# A nanobody interface with proteasome assembly chaperone 3

The target was proteasome assembly chaperone 3: MEGKPLLTSKQKTEVVCGVPTQVVCTSFNSHILVVVTQFGKMGTLVSLEPSTVAGDISKPVLTTKVLLGQDEPLIHVFAKNLVTFVSQEAGNRAVLLALAVKDRSVEGLKALKEVIQSCQVQ

The starting nanobody, numbered sequentially rather than by an antibody scheme, was: QVQLVESGGGMVQPGGSLRLSCAASGFTISEALMSWVRRAPGKGPEWVSTIIAAINMINYADSVKGRFTISRDNAKNTLYLQMNSLKPEDTALYYCAAVLFSTLRLHWGQGTQVTVSS

Predicted starting complex, target first:
């Protein structure tokens, strides 16, 4: 019990749709940190937390909140599409996402998800 | 109780330097995402720089890259911003911000004023 690591981290750099992209995934006790950065920038910081809808037999939904950066119209949808699987595969832990990628295309999203999958932690 | 206390602001001429400090209590800065954010008169908040010590990651806004350096001293639980080659457009109230990994809650300090003018 005392020997369990408090921090597990994986990272990878890939070219995503022509742009060098760094992905870092780090497991903390209560949540997963996912950083997706291009050009050394933090971008927008978004928290994704499971809903506390009590008594519902449906699976939880994630609520998104922009903590820092521009709360542009599509960031919430993009963030959910990008990292909901991370939360689901980590026992519905919350995700803190730092996203510095301007491309909102489906091609870009799919490529980023693959890189994140290769960096998943538990 | 979480507290962030900024200091080190003041008046300086263009081209000058200042070092801001943010003393943190109630949490360990290495277990948080720490940022500097500034608010110029009549404008909304502008992100300046972030350090995530746990993963050795540092990022800067384009407007300050090469002039500002974020750092920390874990023994003093203090975040710093070294600001060199200051310009009038750097005039702002500078805030320390923290997102604790344990709670995912954002905390702010009171801010410290930086004024760059002749």

All structures and binding changes described here came from computational prediction, not from measurement.

## CDR2 and CDR3 near target Thr26 and His31

The first step, I55Q in CDR2, weakened predicted binding. The binder's Ile55 had rested against Val24 and Thr26 on a target strand, whereas the glutamine variant could not be placed reliably. A polar amide was probably a poor substitute for a branched hydrocarbon on this patch. The starting design remained the current lead.

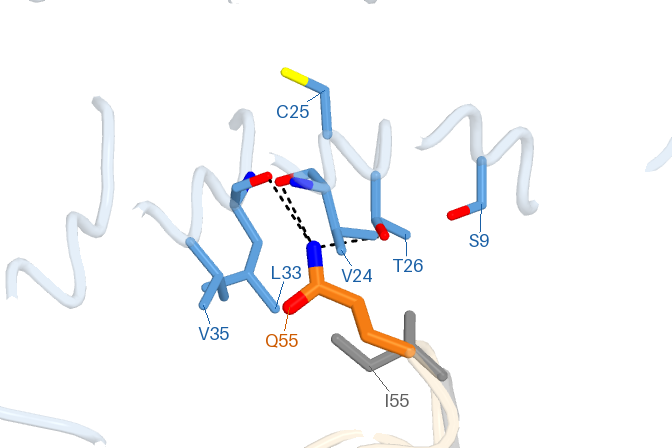
I55Q near target Val24, Thr26 and Leu33, with the old side chain in gray, the new one in orange and target residues in blue. Dashes in these pictures mark polar contacts in a single prediction; some don't hold up in repeat predictions, and the text doesn't count them.

S102N, in CDR3, was predicted to be neutral and was not kept. Serine and asparagine both only grazed target Ser30 and His31, so exchanging one small polar side chain for another altered little at the interface.

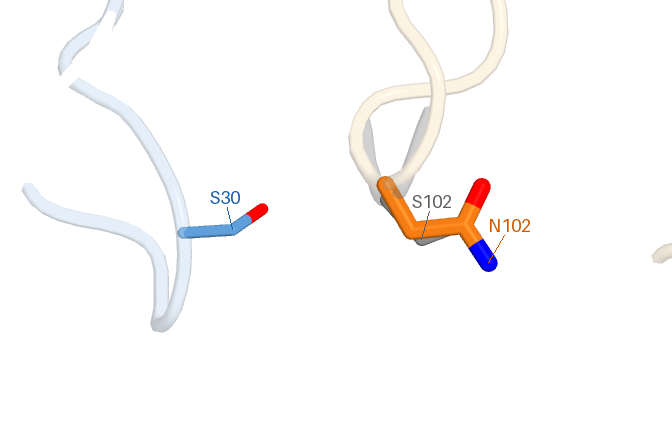
S102N beside target Ser30.

With F101M, the nanobody was predicted to bind more tightly, and this variant became the current lead. Phe101 had lain against target Phe28, Leu33 and Leu96 while its backbone formed a hydrogen bond to target His31. Met101 preserved all of this and also packed against His31. The flexible thioether side chain may have followed this largely hydrophobic surface more closely than a rigid ring could.

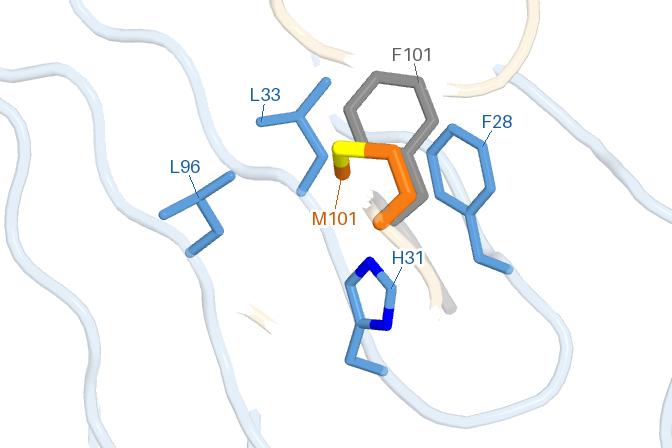
F101M among target Phe28, His31, Leu33 and Leu96.

L104P, further along CDR3, underperformed in silico and was dropped. Leu104 had touched both His31 and Leu96 of the target, but proline reached only His31. The salt bridge from binder Arg105 to target Glu49 also disappeared, which suggested that proline's constrained backbone had disturbed the neighboring part of the loop.

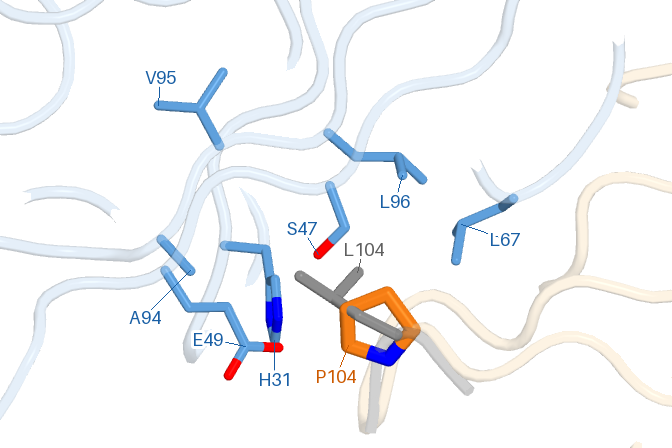
L104P with target His31, Glu49 and Leu96.

Predicted binding was far weaker with L104Q, so leucine stayed. In place of the leucine's contacts with target His31 and Leu96, the model offered no dependable arrangement. Glutamine is close to leucine in size, making its polarity the likelier problem beside target Leu96.

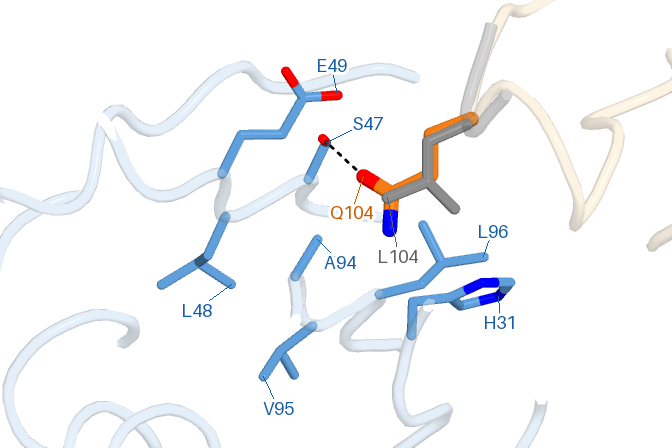
L104Q near target His31, Ser47 and Leu96.

## CDR2 from target Val24 to Met42

I55F was far inferior to the current lead by the score and was discarded. In that lead, Ile55 lay against target Val24, Thr26 and Leu33, while the placement of the phenylalanine variant was uncertain. Taken with the glutamine result, this suggested that the site needed a compact shape as well as nonpolar character.

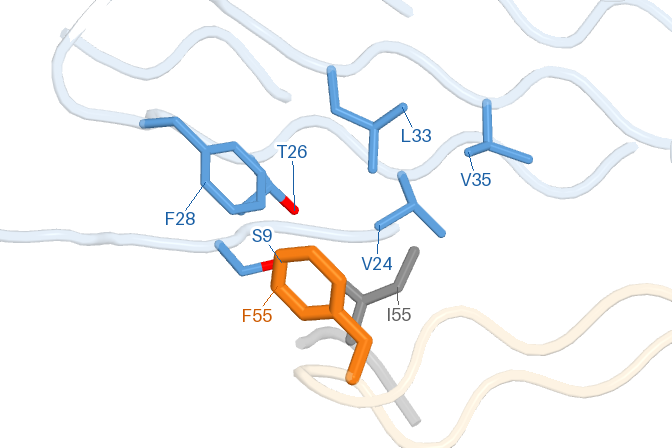
I55F laid onto the earlier design's pose, near target Val24, Thr26 and Leu33.

The next step, N59Y, made predicted binding far stronger and was carried forward. Asn59 had contacted target Gly40 and Lys41, with a hydrogen bond to the Gly40 backbone. Tyrosine gave up that bond but spread across target Thr37, Gly40, Lys41 and Met42. The broad ring apparently more than repaid both the lost bond and a lost contact between binder Met57 and target Val35.

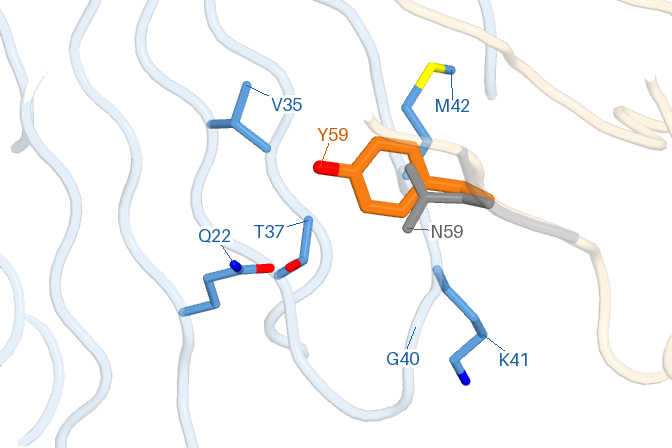
N59Y with target Thr37, Gly40, Lys41 and Met42.

T50L was predicted to be strongly deleterious and was not retained. Threonine and leucine both touched target Met42, but the surroundings shifted. Binder Leu33 lost target Met42, binder Val99 lost target Leu45, and binder Lys65 lost its hydrogen bond to the backbone of target Phe39. Although binder Trp47 gained a contact with target Leu68, the larger side chain seemed to have unsettled the fit.

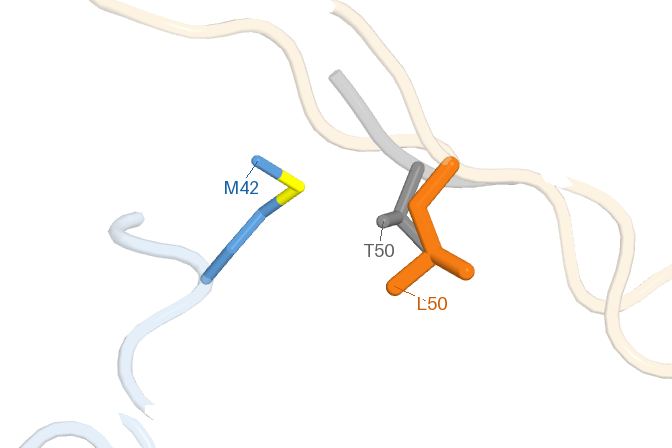
T50L beside target Met42.

The Y59D variant was predicted to bind much more weakly, leaving tyrosine in place. Aspartate touched target Lys41 and formed a hydrogen bond to the Met42 backbone, but the ring's packing against Thr37, Gly40 and Met42 was gone. Binder Met57 regained target Val35, while binder Leu33 and Lys65 lost their links to target Met42 and Phe39, respectively. A negative charge near a lysine evidently could not replace the buried surface.

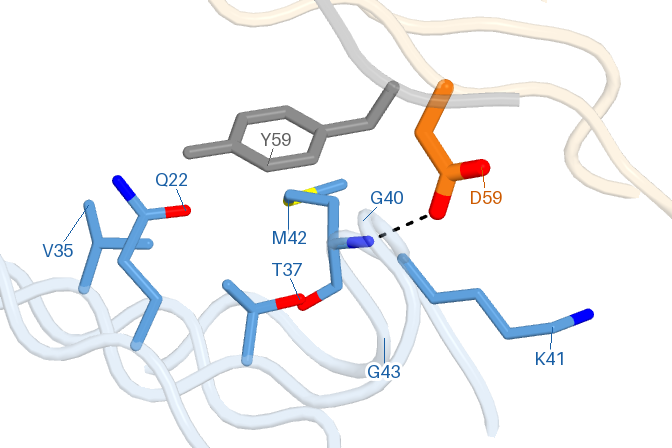
Y59D with target Thr37, Gly40, Lys41 and Met42.

## The target strands facing CDR3 and CDR2

L104Y underperformed the current lead by a wide margin in silico and was set aside. Tyrosine kept the leucine's contacts with target His31 and Leu96 and added Glu49 and Ala94, while binder Val99 lost target Leu45. The contacts alone did not explain so large a penalty, though the ring may have been too bulky for CDR3 to sit as before.

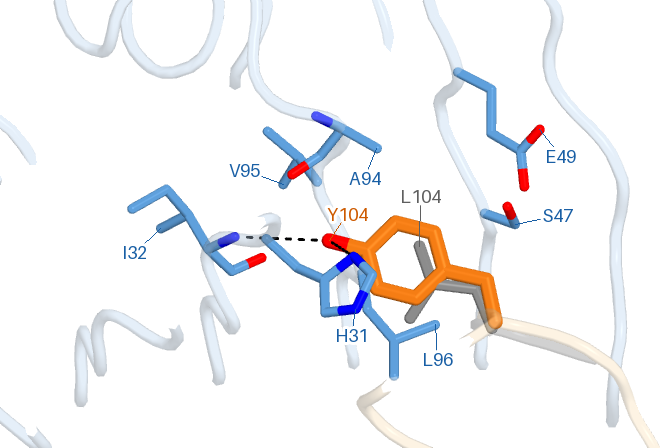
L104Y among target His31, Glu49, Ala94 and Leu96.

M57L, in CDR2, was superior by the score and became the current lead. Met57 had only skimmed target Gln11, Gln22 and Val24, whereas leucine settled against Val24. Nearby, binder Tyr59 gained a hydrogen bond to target Gln22 and a contact with target Val35. Part of the benefit may therefore have come from letting a neighbor fit more closely.

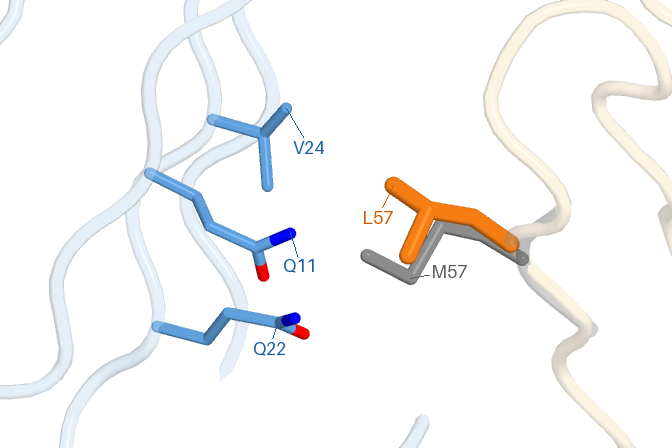
M57L near target Gln11, Gln22 and Val24.

Y59V sharply weakened predicted binding and was rejected. Valine still touched target Gly40, Lys41 and Met42, but lacked the tyrosine's reach to the strand residues Gln22, Val35 and Thr37. Binder Leu57 moved from target Val24 to Val35, binder Ile55 picked up Val24, and binder Leu33 lost target Met42. A small hydrophobic side chain appeared unable to span this site.

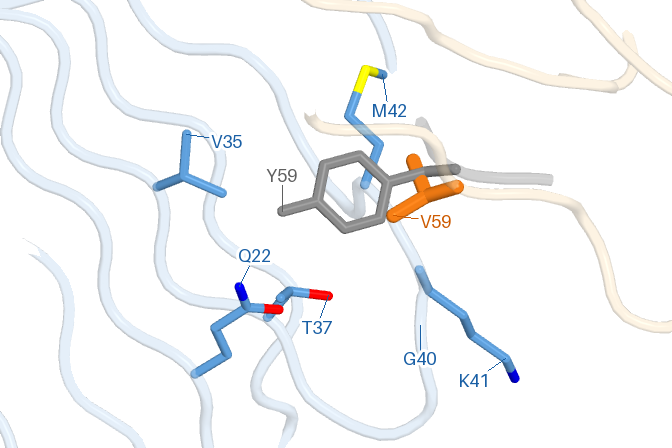
Y59V with target Gln22, Val35, Thr37 and Met42.

## The three CDRs across the target surface

S35N, in CDR1, left predicted binding essentially unchanged, and serine was kept. Ser35 had been in marginal contact with target Met42 and Leu68, and asparagine packed against Leu68. That gain may have been offset elsewhere, since binder Leu33, Val99 and Leu104 parted from target Met42, Leu45 and Leu96, respectively.

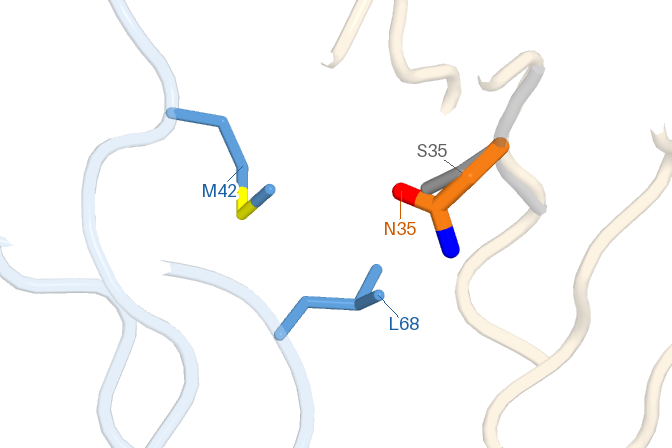
S35N near target Met42 and Leu68.

L57I was about level with the current lead by the score and was not adopted. Isoleucine met target Val24 as leucine had, although binder Leu33 lost target Met42 and binder Ile55 lost target Thr26. Either branched isomer seemed to serve at this position.

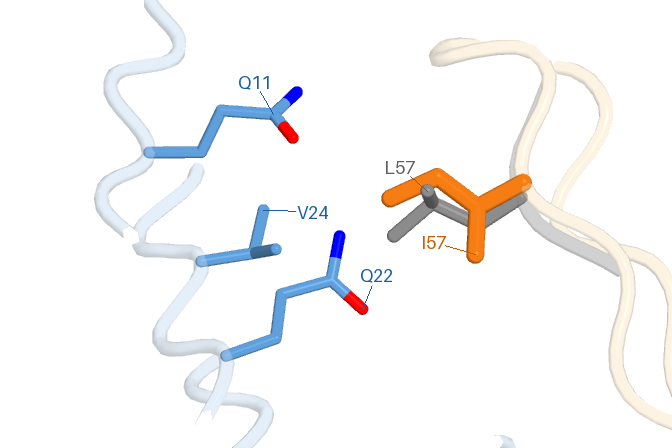
L57I near target Gln11, Gln22 and Val24.

Y59N, which restored the starting residue, was predicted to be highly deleterious and went no further. Asparagine recovered its hydrogen bond to the backbone of target Gly40 and touched Gly40 and Lys41, but no longer engaged Gln22, Val35, Thr37 or Met42. Binder Leu33 also lost target Met42, and binder Leu57 lost target Val24. The preference for the ring thus held with either methionine or leucine at binder position 57.

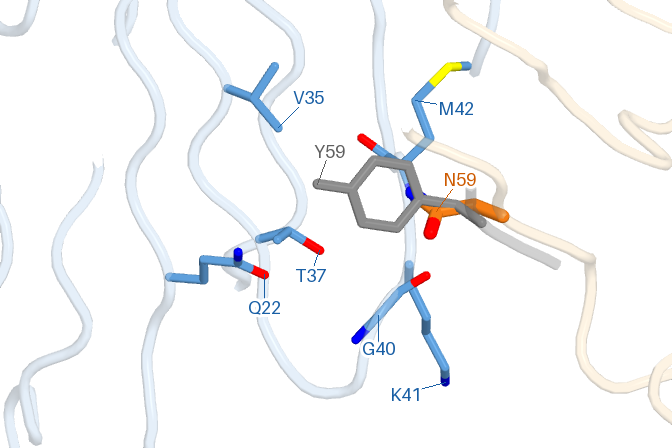
Y59N with target Gln22, Thr37, Gly40 and Lys41.

With Y59F, the nanobody was predicted to bind about as tightly as before, and the current lead kept its tyrosine. Phenylalanine covered target Thr37, Gly40, Lys41 and Met42 without the hydrogen bond to Gln22, and the contact with target Val35 passed to binder Leu57. Binder Glu31 gained target Pro5, while binder Trp47 and Lys65 lost their links to target Lys41 and Phe39. The comparison suggested that the aromatic ring supplied most of tyrosine's value and that the hydroxyl was dispensable.

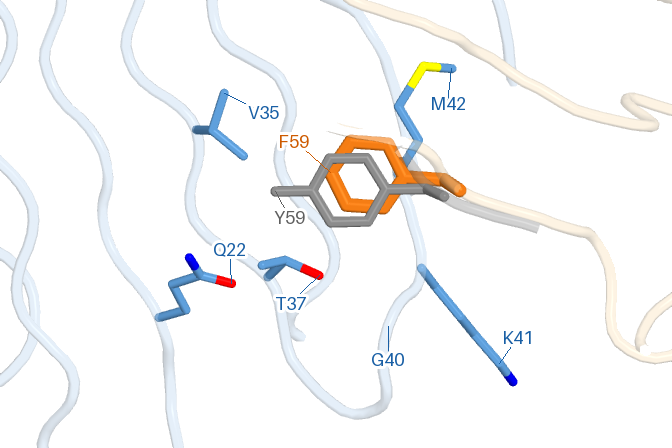
Y59F with target Gln22, Val35, Thr37 and Met42.

S102N, now made in the current lead, weakened predicted binding and was not kept. Here Ser102 had a backbone hydrogen bond to target His31, whereas asparagine merely brushed Ser30 and His31. Binder Leu33, Val99 and Leu104 also lost target Met42, Leu45 and Ser47, respectively. The same mutation had been neutral in the starting design, perhaps because that design had no such hydrogen bond to lose.

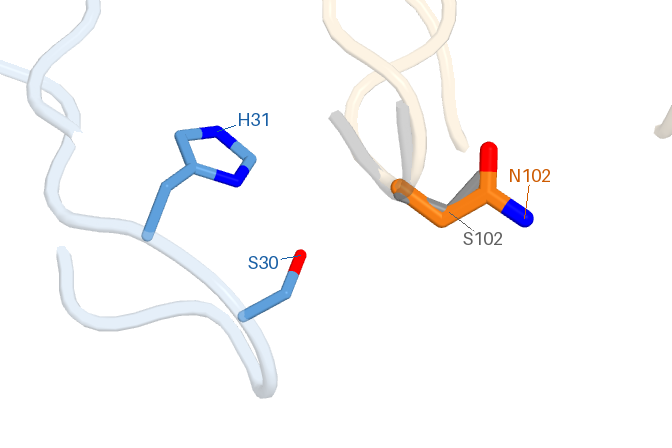
S102N beside target Ser30 and His31.

## The interface as a whole

The best design carried F101M, N59Y and M57L. It far outperformed the starting nanobody in silico, and its interface was predicted with confidence.

Its sequence was: QVQLVESGGGMVQPGGSLRLSCAASGFTISEALMSWVRRAPGKGPEWVSTIIAAINLIYYADSVKGRFTISRDNAKNTLYLQMNSLKPEDTALYYCAAVLMSTLRLHWGQGTQVTVSS

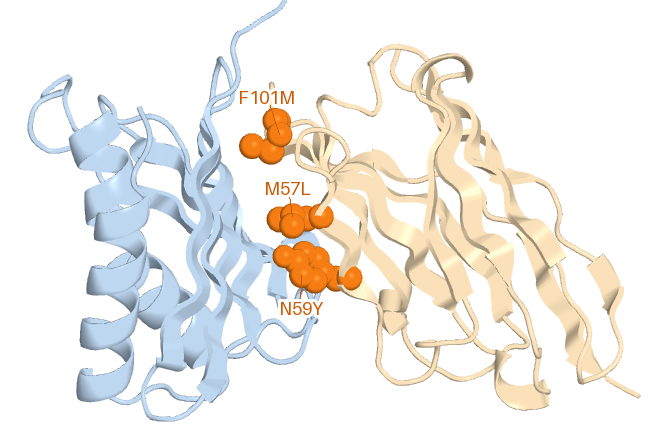
The whole final complex, with the target in pale blue, the binder in pale orange and the side chains changed by M57L, N59Y and F101M as orange spheres.

In CDR2, the predictions favored an aromatic ring at binder position 59, covering target Thr37 and the loop from Gly40 to Met42. Tyrosine and phenylalanine served about equally. They also favored leucine or isoleucine at position 57 against target Val24, isoleucine at 55 by target Thr26, and the small threonine at 50 against target Met42.

In CDR3, the predictions favored flexible, nonpolar methionine at position 101 against target Phe28, His31, Leu33 and Leu96, with serine at 102 and leucine at 104 beside target His31. Several unmutated binder residues completed the modelled interface: Leu33 and Val99 around target Leu45, Trp47 on target Lys41 and Met42, Leu106 and Trp108 on target Leu68, and Asp62 in a salt bridge with target Lys41. Their tolerance for change was not tested.

The predictions disfavored asparagine, aspartate or valine in place of the ring at binder position 59, added bulk at 50, 55 or 104, glutamine at 55 or 104, proline at 104 and, in the best design, asparagine at 102. Overall, they favored side chains whose size and shape matched the target's largely nonpolar patches, and an added contact or hydrogen bond did not by itself mean tighter predicted binding.